Engineer: This site on the flagellar export chaperone FliS, from an unclassified Salinisphaera, mixes greasy side chains with charged ones. How does a helical minibinder cover the first kind without stranding the second?

The target is: MNAFAGAARQYQSVAVDARVEQASPRKLIGLLLNGAAQKLAEARGCIERGDIAGRGAALSRVLAILGELRASLDFESGGDIARQLEALYDYLSRRVLLAGSRSDLTGLGEVGDLLAEIRVAWQDMPVPADS

The starting binder is: MSEEEEEEEEERERNRKLLRLQVQHQAGNNWFKGVKRFYKRRMEKLKRLAGDGDEEVEEQRKYDEKKFKEHKEFYEKQMKEIEEKIEEAKR

Folding the sequences together gives this model.
């Protein structure tokens, strides 16, 4: 036996499930959802303070993240479910644009509530436990 | 609360439940895509390491196949359960 085969076995027994979780797009999408929620809250705070430049920067980031979430959908495995989520992300983007341009805190609040529902559901999906 | 308001609230609750299930369906698909990518890379690496009579590489290959099958069975069971809940909620 060689040292590489021994190291491979040791590596396999300790880190395999952790490495699988780290490699999956699921974790990246969770981070995007957290980021969208944070930037939306920032935009709402900017509106309350009258910070027009901050509002614009935060909402631009929200829109970019919504685009990434839409692009991340798995249509091959998800089929119609993925198409319904695509329509939802498109709706959220339009809602952000309209509500943001009007400084509509109620409209941005509704977007935030839907994003929170998505984020919690994404995080609550069970995956196999390591060890 | 009027009858119309009660019906609207029930529909909103059903839509929220459907949304959560749909999101979880996508999360499972994303997770399993990572599983497939990881084990594909491992199998290719182990093929390159397979030498004549290397028993430890063969043991690792068998272990990887077992773990992949376990993850696949978990995924298939979870997707079936989510899909059944989606259909139930639509009723």
């Amino acid at each position: 036996m060689n040292a590489f085969a021994g190291a491979a076995r040791q590596y396999q027994s300790v880190a395999v499930d952790a490495r699988v979780e780290q490699a999956s797009p699921r974790k990246l999408i969770g981070l995007l959802l957290n980021g969208a929620a944070q930037k939306l809250a920032e935009a709402r705070g900017c509106i309350e303070r009258g910070d027009i430049a901050g509002r614009g920067a935060a909402l631009s980031r929200v829109l970019a993240i919504l685009g990434e979430l839409r692009a991340s959908l798995d249509f091959e495995s998800g089929g119609d479910i993925a198409r319904q989520l695509e329509a939802l992300y498109d709706y959220l983007s339009r809602r952000v644009l309209l509500a943001g341009s009007r400084s509509d805190l109620t409209g941005l609040g509704e977007v935030g509530d839907l994003l929170a529902e998505i984020r919690v559901a994404w995080q609550d999906m069970p995956v196999p436990a390591d060890s | 609360m009027s009858e119309e308001e009660e019906e609207e609230e029930e529909e909103r609750e059903r839509n929220r439940k459907l949304l959560r299930l749909q999101v979880q369906h996508q999360a499972g698909n994303n997770w399993f895509k990572g599983v497939k990518r990881f084990y594909k890379r491992r199998m290719e690496k182990l093929k390159r390491l397979a030498g004549d009579g290397d028993e430890e590489v063969e043991e690792q290959r068998k272990y990887d196949e077992k773990k992949f099958k376990e993850h696949k069975e978990f995924y298939e069971k979870q997707m079936k359960e989510i899909e059944e809940k989606i259909e139930e909620a639509k009723r």

Analyst: Its first helix lies along the target's Ile81, Leu85, Ile118 and Trp122, while its second reaches the loop around Met125. All structures and outcomes here are computational predictions, not experimental measurements. Each step is compared with the parent sequence, the best so far, which changes only when outscored.

Engineer: What do A27S and N29V do?

Analyst: The pair scores above the start and becomes the parent sequence. Binder Ser27 keeps alanine's contacts with target Trp122 and Met125, adding hydrogen bonds to target Arg26 and the Trp122 backbone. Val29, like the asparagine, rests against target Asp74 and Ser77. The new bonds plausibly help, but neither replacement is isolated.

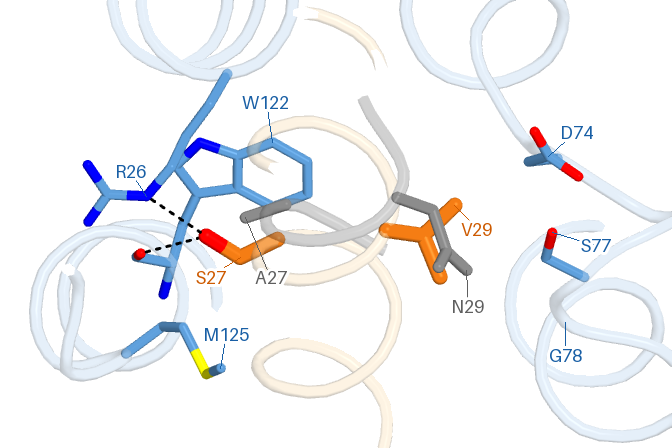
A27S and N29V near target Arg26, Asp74, Ser77, Trp122 and Met125, with old side chains gray, new ones orange and target residues blue. The close-ups each come from a single predicted structure, whose polar contacts are dashed; the text goes by what most predictions agree on, which may be fewer bonds.

Engineer: And R20W with R41G?

Analyst: The score is essentially unchanged. Binder position 20 trades its salt bridge with target Glu117 for tryptophan contacts with Val120 and Asp124, keeping Ala121. Glycine at 41 gives up a hydrogen bond to target Gln22. Gains and losses may cancel.

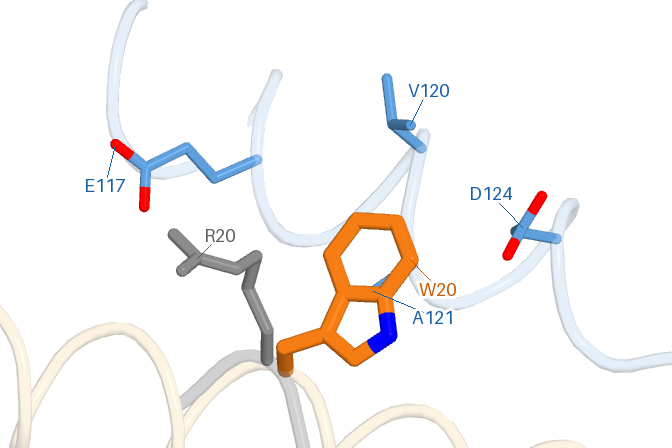
R20W beside target Glu117, Val120, Ala121 and Asp124.

Engineer: What about Q26Y and D54I?

Analyst: They are predicted to impair binding. Binder Tyr26 retains glutamine's contacts and also reaches target Gly78, but binder Leu19 and Gln22 lose target Ile118 and Leu85, respectively. The ring may crowd the helix. The loop replacement at 54 also loses target Phe4, so the cause is uncertain.

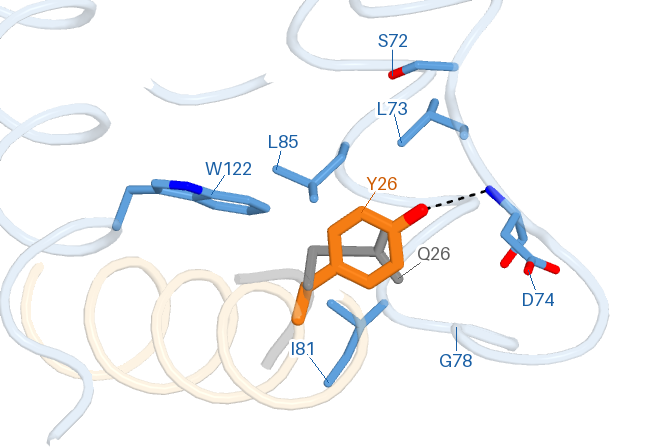
Q26Y among target Leu73, Asp74, Gly78, Leu85 and Trp122.

Engineer: How do L19M and D54E fare?

Analyst: They score level with the parent sequence. Flexible Met19 in the binder adds target Leu114 and Glu117 to leucine's partners, Leu88 and Ile118, while Glu54 loses target Phe4. Broader contact brings no net gain.

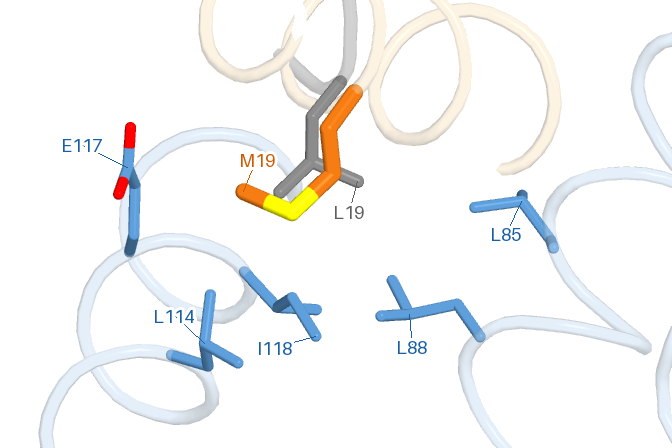
L19M near target Leu88, Leu114, Glu117 and Ile118.

Engineer: Suppose we take L19Y and Q78F.

Analyst: Predicted affinity decreases. Binder Tyr19 keeps target Leu88 but loses Ile118. On the second helix, Phe78 adds target Pro126 to Met125, yet binder Gln24 and Ile82 lose Met125. Either rigid ring could be displacing its neighbors.

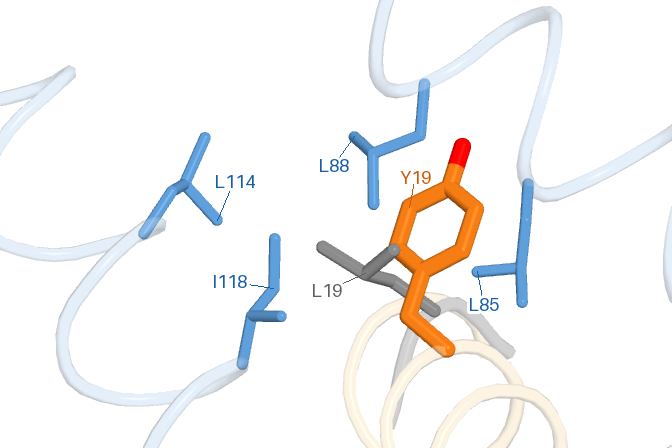
L19Y near target Leu85, Leu88, Leu114 and Ile118.

Engineer: What happens with R20E and E56N?

Analyst: The calculation shows no real preference. Binder Glu20 keeps target Ala121 but loses arginine's salt bridge to Glu117, suggesting that bridge is dispensable. Position 56 only grazes the target as glutamate and has no lasting contact as asparagine.

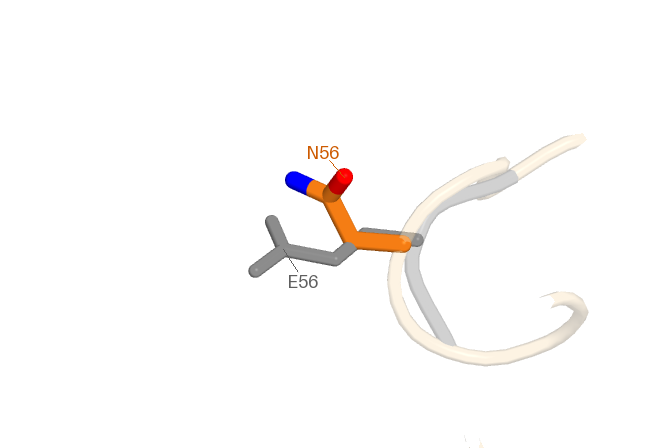
E56N, with the old binder overlaid on the new pose and no target residue near enough to draw.

Engineer: And Q26R with V29R?

Analyst: This pair is inferior by the score. Binder Arg29 forms a salt bridge with target Asp74 but loses Ser77. Binder Arg26 keeps the hydrogen bond to the Asp74 backbone and exchanges target Leu73 for Ile81. Placing a long, charged side chain among hydrophobic residues may cost more than the bridge returns.

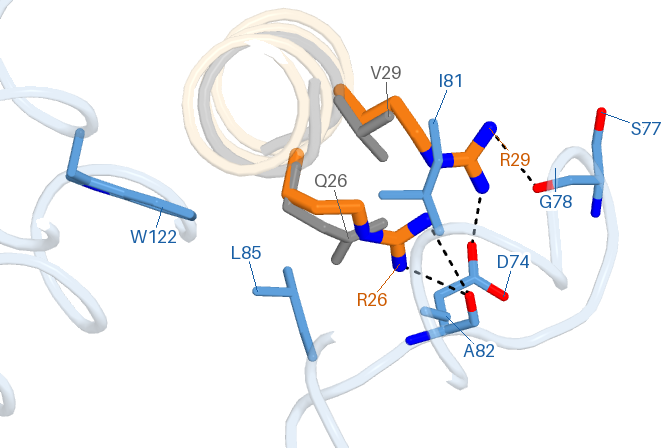
Q26R and V29R near target Asp74, Ser77, Ile81, Leu85 and Trp122.

Engineer: What of E56I and Q78I?

Analyst: The score holds steady. Binder Ile56 has no persistent target partner. Ile78 touches target Pro126 as well as glutamine's partner Met125, so a branched hydrocarbon seems tolerated there.

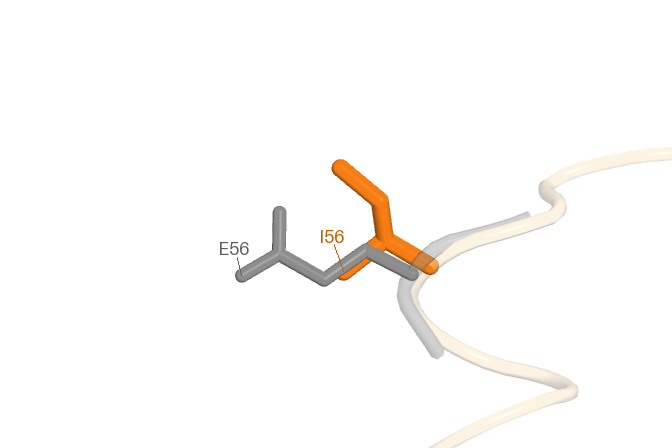
E56I, with the old binder superimposed on the new pose and no target residue within drawing range.

Engineer: How about S27F and Q60E?

Analyst: They are disfavored by the calculation. Binder Phe27 meets target Ile29 and Trp122 but loses Met125 and both of serine's hydrogen bonds. The binder shifts, and its Asn30 leaves target Pro25, Arg26 and Ile29. Glu60 loses only a glancing contact with target Tyr11, so bulk at 27 is the likelier cause.

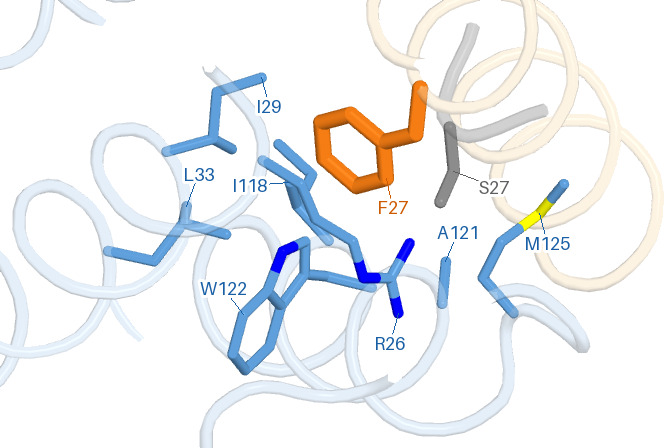
S27F among target Arg26, Ile29, Trp122 and Met125.

Engineer: What follows from R37N and Q78V?

Analyst: Predicted affinity stays about the same, although the binder moves. Its Asn37 lacks arginine's hydrogen bond to the target Ala23 backbone and its contact with Pro25. Val78 still meets target Met125.

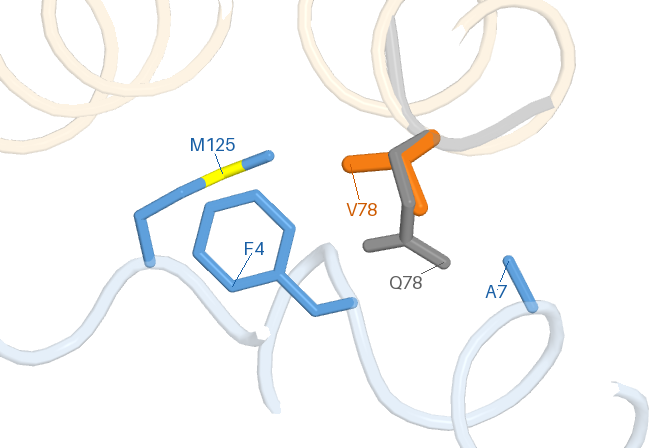
Q78V with target Phe4, Ala7 and Met125, the old binder overlaid on the new pose.

Engineer: And R37E with K45E?

Analyst: Again there is little difference. Binder Glu37 also loses target Ala23 and Pro25, and position 45 has no stable contact with either charge. Binder Phe38 gains target Val16 and Val20, which may compensate.

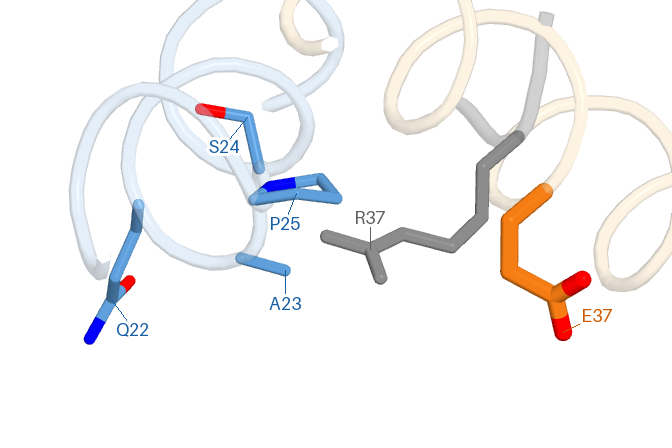
R37E near target Gln22, Ala23, Ser24 and Pro25.

Engineer: What do Q26A and F38D give?

Analyst: They are predicted to improve binding and become the new parent sequence. Binder Ala26 keeps only target Trp122, giving up Leu73, Leu85 and the Asp74 backbone bond. Position 38 goes from brushing target Arg19 to brushing Glu21. Elsewhere, binder Leu19 loses target Leu88 and Ile118, while binder His71 gains target Pro128 and a hydrogen bond to Asp130. A smaller side chain may let the binder settle toward that loop, though either replacement could be responsible.

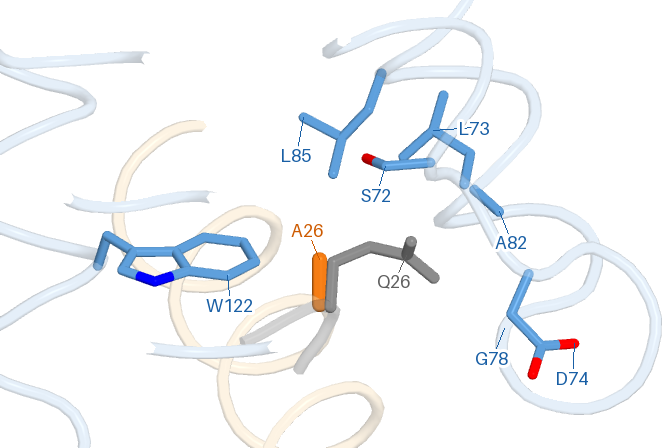
Q26A among target Leu73, Asp74, Leu85 and Trp122.

Engineer: What about S27Q and D38H?

Analyst: They score far below the parent sequence. Binder Gln27 keeps the bond to the target Trp122 backbone but loses the one to Arg26, while His38 lies against target Asp17 and Glu21. The binder shifts, pulling its Ala26 off Trp122 and its Asn30 off target Pro25 and Arg26. As with phenylalanine, position 27 may be overfilled, but histidine could contribute.

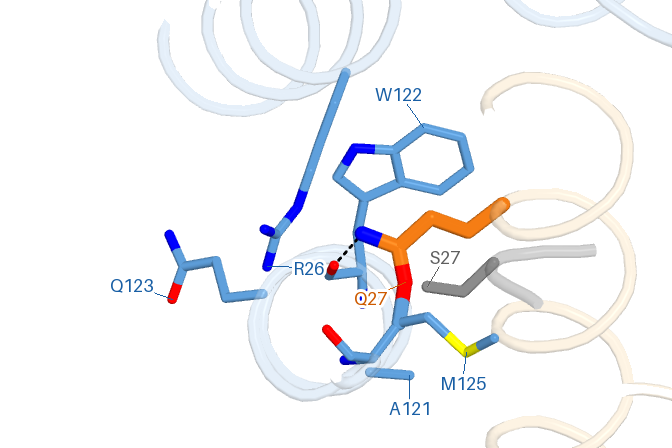
S27Q near target Arg26, Ala121, Trp122 and Met125.

Engineer: How do Q24N and R37I compare?

Analyst: They are on a par with the parent sequence. Binder Asn24 swaps glutamine's packing against target Ala121 and Met125 for hydrogen bonds to Asp124 and the Ala121 backbone, apparently an even trade. Position 37 only skims the target as either residue.

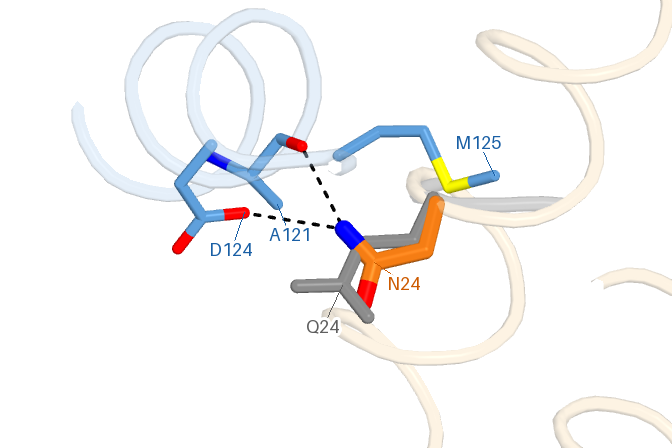
Q24N beside target Ala121, Asp124 and Met125.

Engineer: And G28A with R91K?

Analyst: The score hardly moves. The methyl of binder Ala28 firms up a faint contact with target Met125, but binder Ile82 loses that methionine. Terminal position 91 stays free of the target.

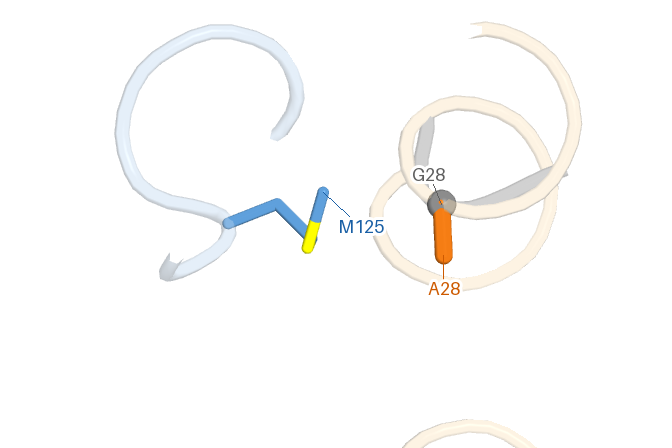
G28A beside target Met125.

Engineer: What about Q22E and R41E?

Analyst: The predicted effect is neutral. Binder Glu22 keeps target Ile81 and adds Gln84, and position 41 remains peripheral with either charge.

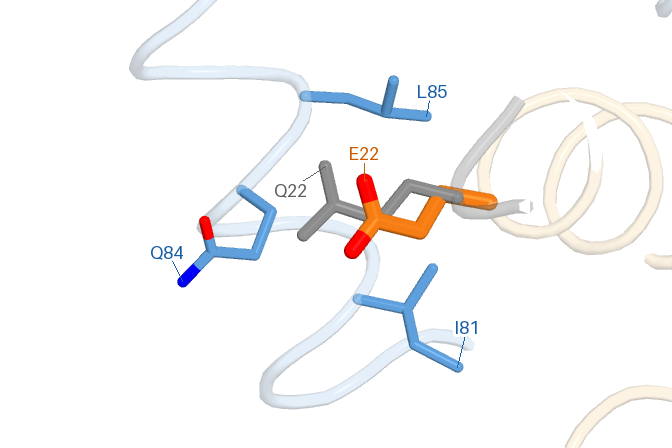
Q22E near target Ile81, Gln84 and Leu85.

Engineer: Which design comes out best?

Analyst: The one carrying Q26A, A27S, N29V and F38D, which is superior to the start by the score and has a confidently predicted interface.

Its sequence is: MSEEEEEEEEERERNRKLLRLQVQHASGVNWFKGVKRDYKRRMEKLKRLAGDGDEEVEEQRKYDEKKFKEHKEFYEKQMKEIEEKIEEAKR

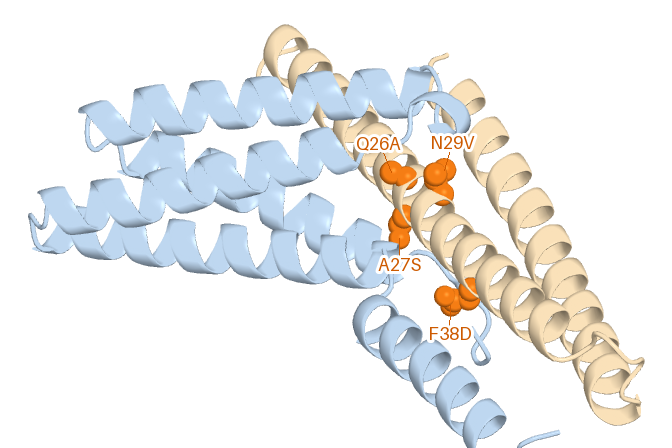
The final complex, with the target pale blue, the binder pale orange and side chains differing from the start as orange spheres.

Engineer: So what does this target want?

Analyst: The predictions favor compact side chains where the first helix faces target Trp122: binder Val23, Ala26 and Ser27, whose hydroxyl can bond to target Arg26 and the Trp122 backbone. Binder Asn30 also covers Trp122, while Val29 and Lys33 meet target Asp74, the lysine through a salt bridge.

Along the target's loop, binder Trp31, Phe74 and Ile82 give hydrophobic cover from Met125 to Pro128, and binder Lys67 and His71 offer polar partners to Asp130. These positions, like 23, 30 and 33, are never varied, so their roles are inferred from contacts alone.

Binder positions 20, 37 and 41 tolerate quite different chemistry. The calculations argue against long or bulky side chains at 26 and 27, and more tentatively against arginine at 29 and aromatic rings at 19 and 78. Because replacements come in pairs, these preferences remain inferences, but good fit appears to matter more than added contact.